# Reading substitutions in a nanobody against a DUF4258 protein

The target is a DUF4258 domain-containing protein from Mollicutes.

Target sequence: MSYYYKPSMGYSVHALQRAKERLKLQDKQDWEVKEAIKNHIFNSTKTFKINGMLYLSASNTNIFFVINESSNTLVTVTLVSAEKQLRLMGGW

Starting nanobody, numbered sequentially rather than by an antibody scheme: QLQLVESGGGLVQAGGSMRLSCAASGSIFVLFHGWHRQAPGKQRELVAAIILSVTQYDDSVKGRFTISRDNTKNTVYLQMNSLKVEDTAVYYCARGLKRNSKRYYWGQGTQVTVSS

All structures and binding outcomes here are computed predictions, not measurements.

## 1. Q56R

Q: What happens to affinity for the target when Q56R is introduced into the binder?

A: Predicted affinity rises. In CDR2, glutamine rests against target F42. Arginine keeps that contact and adds a hydrogen bond to N39 on the same target helix. Its long stem probably lets it cover the ring while its tip reaches a polar partner. This variant becomes the parent sequence.

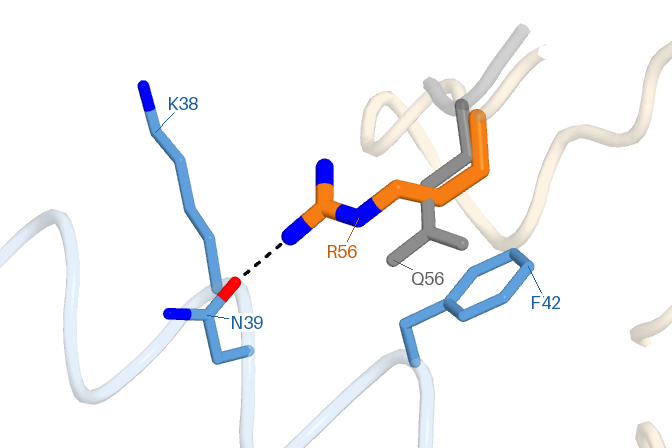
Q56R beside target K38, N39 and F42, with the old side chain gray, the new one orange and target residues blue. Only one of the repeated predictions is pictured each time, with dashes for its possible hydrogen bonds; the text follows the consensus of the predictions, so the two can differ.

## 2. T55P

Q: Should T55P go into the affinity-maturation round?

A: No; it is predicted to undermine binding. Neither residue makes a lasting target contact from this CDR2 position, so contacts do not explain the loss. Proline may restrict the backbone that positions its neighbors. T55 stays.

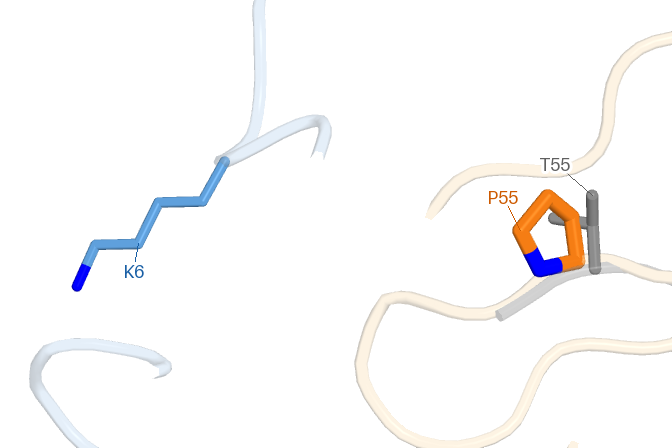
T55P, shown with target K6.

## 3. V54I

Q: Does V54I turn this nanobody into a better or a worse binder?

A: Neither; predicted binding stays comparable. The CDR2 valine touches target K38, and isoleucine also reaches target M9 and I41. Elsewhere, binder D70 gains target Y4, but binder F29 loses target L54 and binder L31 loses target L56. The gains and losses may cancel. The parent sequence keeps V54.

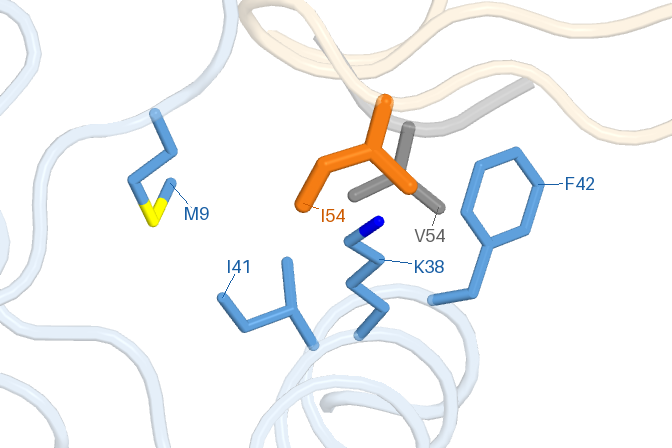
V54I among target M9, K38, I41 and F42.

## 4. F29Y and L31H

Q: Does the variant with F29Y and L31H still hold onto the target as well as before?

A: No, it is expected to hold on less well. In CDR1, Y29 keeps target K49 but exchanges target L54 for a hydrogen bond to target E69. Binder L31 touches target T47, L54 and L56, of which histidine retains only L54. Lost nonpolar contact may outweigh the new bond, though neither substitution can be blamed separately. Both are dropped.

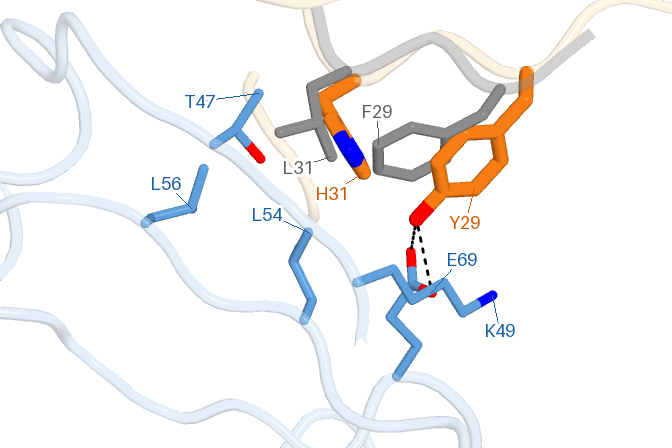
F29Y and L31H with target T47, K49, L54, L56 and E69.

## 5. L52V

Q: Would L52V make the binder better?

A: Probably, yes; the predicted gain is large. In the parent sequence, this CDR2 leucine contacts only target L54, whereas valine meets target L54, L56 and I67, all on strands. Binder I51 also gains target I41 and L56, and binder F29 gains target F48, although binder L97 no longer lies against target T47.

A smaller side chain can therefore touch more of the target, perhaps because it lets the whole loop settle against the hydrophobic surface. L52V joins Q56R in the parent sequence.

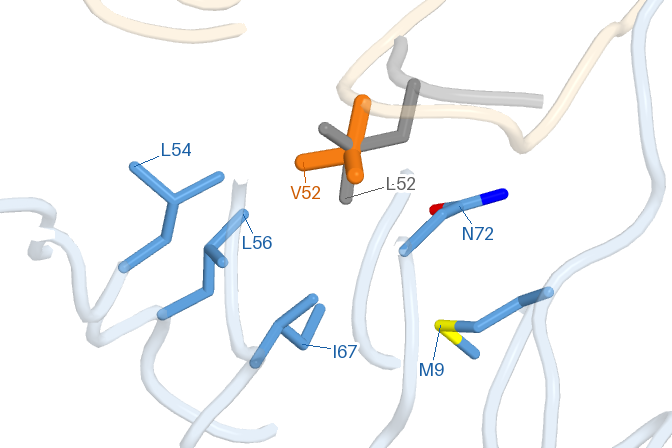
L52V with target M9, L54, L56, I67 and N72.

## 6. I50L and V54Y

Q: What happens to affinity when I50L and V54Y enter CDR2 together?

A: Computed affinity falls sharply. Binder position 50 has no stable target contact before or after. Tyrosine keeps valine's contacts with target K38 and I41, adds target M9 and hydrogen-bonds to target Y11. However, the binder shifts, and its L31 and A49 lose target L56 and F42, respectively. The bulky ring may displace the loop, or L50 may alter its support. Neither is kept.

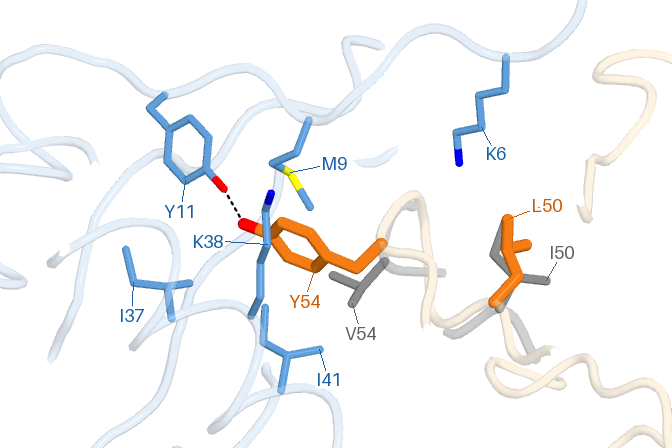
V54Y and I50L with target K6, M9, Y11, I37, K38 and I41.

## 7. I51V

Q: Should I51V go into the affinity-maturation round?

A: No; this substitution seems to undermine binding in the prediction. The CDR2 isoleucine spans target I41 and F42 on the helix and target L56 on a strand. Valine keeps only the helix contacts, and neighboring binder V52 loses target I67. In this parent sequence, the shorter side chain may loosen the fit against the strands. The variant is set aside.

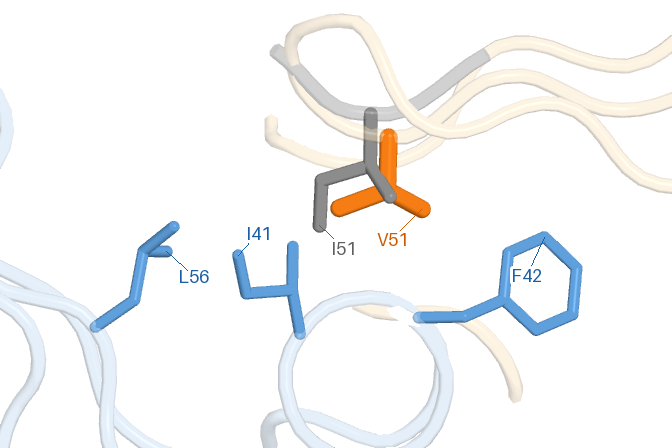
I51V beside target I41, F42 and L56.

## 8. R99F

Q: Could you judge whether R99F makes a better or a worse binder?

A: A much worse binder, by prediction. Both side chains touch target F42 from CDR3, but with phenylalanine the binder sits differently. Its F29 loses target F48 and L54, and its I51 loses target L56. Pairing aromatic rings is no guarantee of improvement; arginine's flexibility and polar tip may suit this spot better. R99 stays.

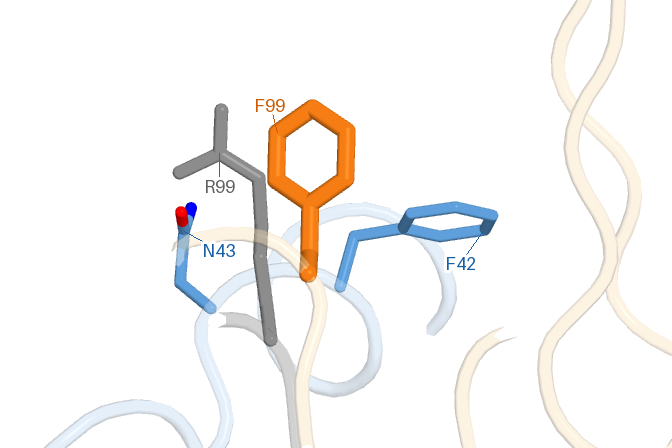
R99F beside target F42 and N43.

## 9. L31E

Q: Does the L31E variant still hold onto the target as well as before?

A: No, its modelled hold is far weaker. Of leucine's partners, target T47, L54 and L56, glutamate keeps only L54, and it brings a negative charge close to target E69. Binder L97 also loses its backbone hydrogen bond to target T47. Repulsion probably adds to the cost of placing a charge against a nonpolar patch. The parent sequence is unchanged.

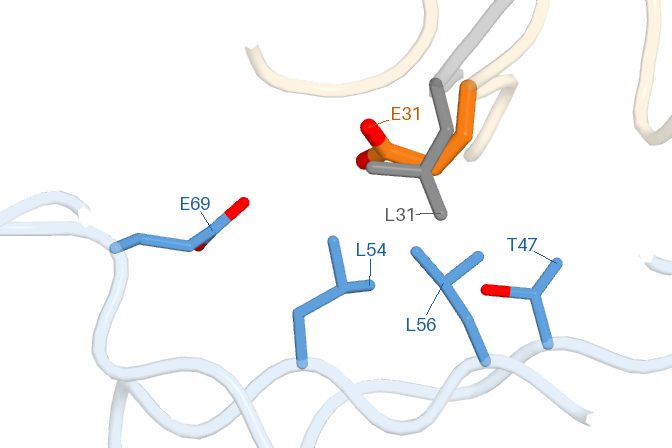
L31E with target T47, L54, L56 and E69.

## 10. R56L and R99L

Q: Would R56L together with R99L make the binder better?

A: Probably not; predicted binding looks far worse. In the parent sequence, both arginines lie against target F42, and binder R56 hydrogen-bonds to target N39. The variant cannot be placed reliably on the target, so it offers no contacts to interpret. Leucine's side chain cannot make that hydrogen bond, but each substitution's share of the loss is unknown. Both arginines stay.

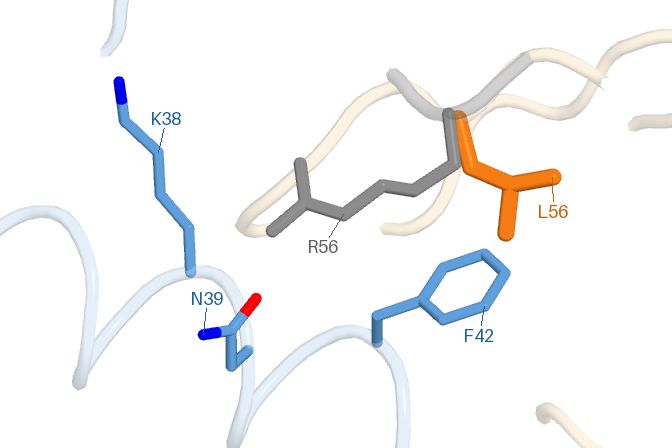
R56L, with the variant laid onto the parent sequence's pose, beside target K38, N39 and F42.

## 11. R56T

Q: What happens to affinity when R56T is introduced?

A: Predicted affinity falls steeply. Threonine still touches target F42, but the hydrogen bond to target N39 disappears. Binder A49 also loses target F42, and binder K98 loses its hydrogen bond to the backbone of target T45. Since glutamine also trails arginine here, polarity alone seems insufficient; reach, and perhaps positive charge, appear to matter. R56 stays.

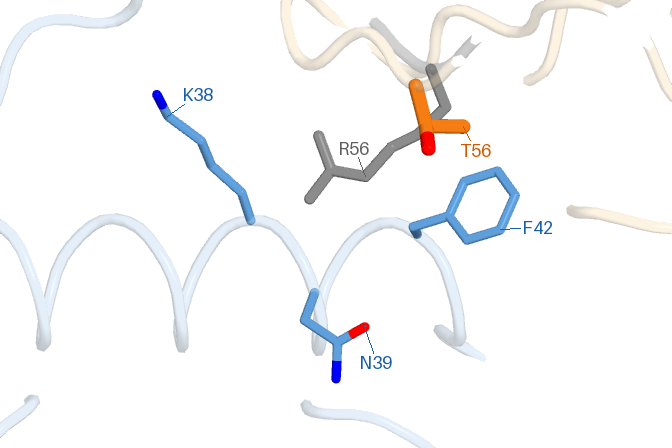
R56T beside target K38, N39 and F42.

## 12. L31N

Q: Should L31N go into the affinity-maturation round?

A: No; it is expected to undermine binding severely. Asparagine hydrogen-bonds to target T47 but gives up target L54 and L56, and binder V52 loses those same leucines. Asparagine is neutral and close to leucine in size, which suggests that this position needs nonpolar character even when repulsion is absent. The substitution is dropped.

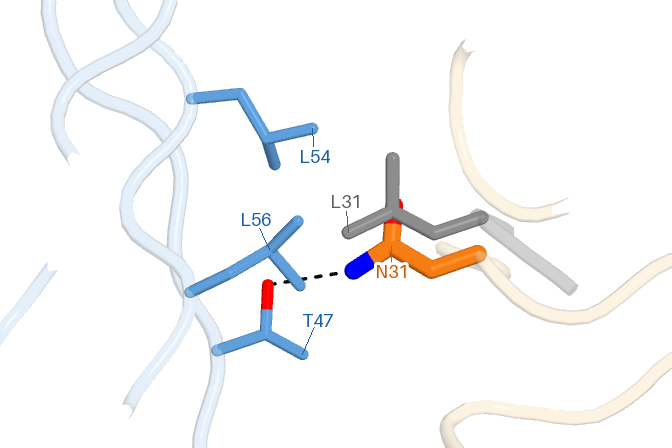
L31N with target T47, L54 and L56.

## 13. S53W

Q: Does S53W give a better or a worse binder?

A: A worse binder, as modelled. The CDR2 serine hydrogen-bonds to target N72. Tryptophan replaces that bond with broad contact across target P7, Y11, K38, I41 and N72. Meanwhile, binder I51 loses target L56, and binder L97 loses its backbone bond to target T47. The added surface apparently fails to repay what it disturbs. S53 stays.

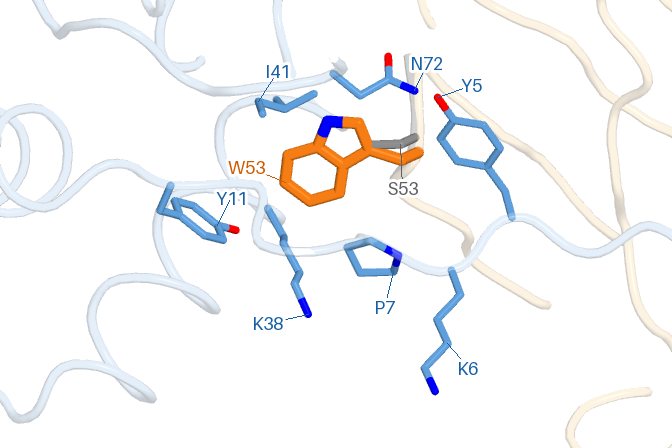
S53W among target residues including P7, Y11, K38, I41 and N72.

## 14. L31V and I51V

Q: Does the variant with L31V and I51V hold onto the target as well as before?

A: Yes, and it is predicted to hold on even better. Binder V31 keeps target T47 but releases target L54 and L56, while binder V51 keeps target I41 and F42 but releases target L56. Binder F29 gains target T47, and binder K98 loses its bond to the target T45 backbone. These changes, mostly losses, do not explain the improvement.

I51V alone does worse on this same parent sequence, so L31V helps when V51 is present. Whether it would help alone is untested. The two valines may fit well as a pair, and both enter the parent sequence.

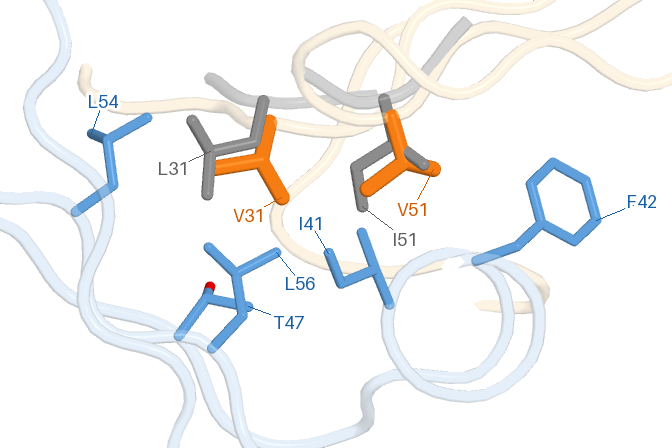
I51V and L31V with target I41, F42, T47, L54 and L56.

## 15. V54D

Q: Would V54D make the binder better?

A: Probably not; computed binding looks far worse. Valine touches target K38 and I41, whereas aspartate keeps only K38. Binder A49 loses target F42, although binder R56 gains a hydrogen bond to the target K38 backbone. An acid beside lysine sounds attractive, but valine probably uses the lysine's hydrocarbon stem and the nearby isoleucine as one nonpolar surface. V54 stays.

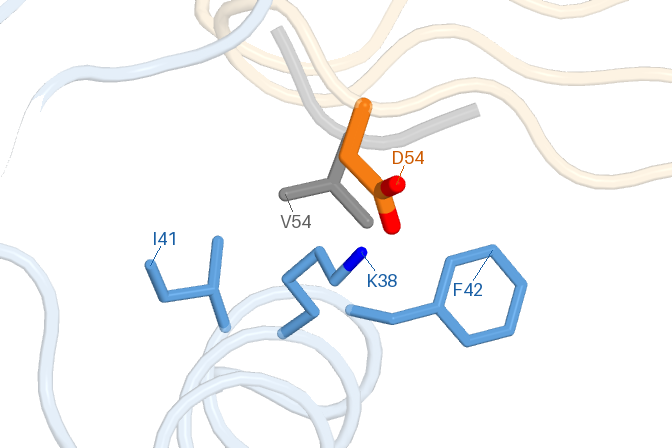
V54D beside target K38, I41 and F42.

## 16. V54E

Q: What happens to affinity when V54E is introduced?

A: Predicted affinity falls. Glutamate keeps target K38 and trades target I41 for F42 as the binder changes position. The loss is milder than with aspartate, perhaps because the longer side chain offers more hydrocarbon and holds its charge farther out. The parent sequence keeps V54.

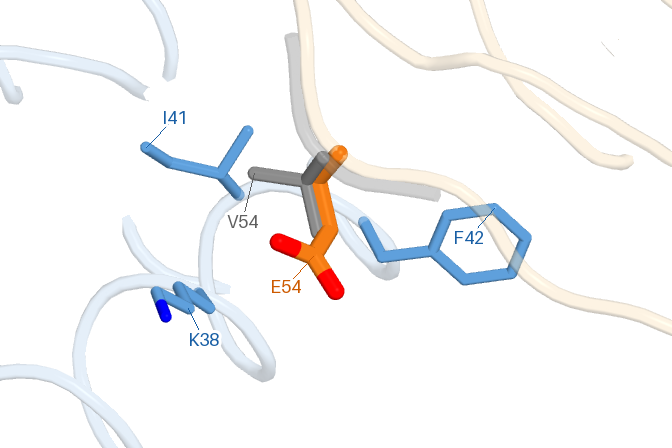
V54E beside target K38, I41 and F42.

## What this target wants from a binder

The best design carries L31V, I51V, L52V and Q56R. It is predicted to bind far better than the starting nanobody, and its interface is modelled with confidence.

Final sequence: QLQLVESGGGLVQAGGSMRLSCAASGSIFVVFHGWHRQAPGKQRELVAAIVVSVTRYDDSVKGRFTISRDNTKNTVYLQMNSLKVEDTAVYYCARGLKRNSKRYYWGQGTQVTVSS

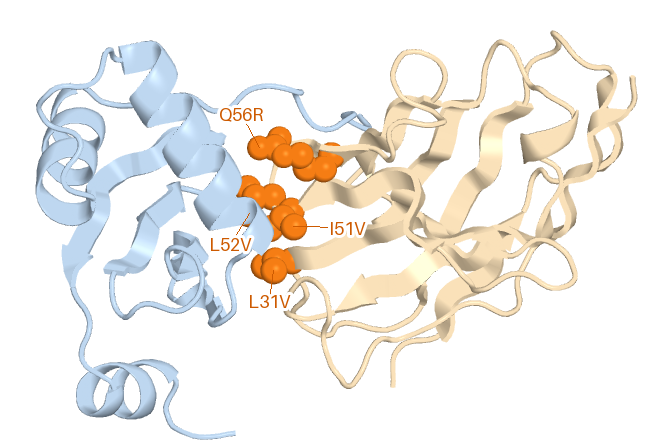
The whole final complex, with the target pale blue, the binder pale orange and side chains that differ from the start as orange spheres.

The predictions favor compact hydrophobic side chains in CDR2. Binder V52 covers target L54, L56 and I67, while binder A49, V51 and V54 line the target helix at K38, I41 and F42. Isoleucine serves comparably at binder position 54. In CDR1, F29 and V31 lie against the target strands around T47. Valine at binder position 51 is favored only alongside V31, so those choices belong together.

Polar contacts complete the modelled interface. Binder R56 and R99 both lean on target F42 while hydrogen-bonding to target N39 and N43, respectively, and the small binder S53 bonds to target N72. Binder L97, K98 and framework T72 add contacts with target T47, T45 and S2, respectively.

The predictions disfavor polar or charged residues at binder position 31, acids at 54, tryptophan at 53, proline at 55 and the tested replacements for R56 and R99. Tyrosine at 29 or 54 is suspect, though each appears only alongside another substitution. Overall, they favor a close nonpolar fit supported by long arginines over bulky side chains that simply touch more of the target.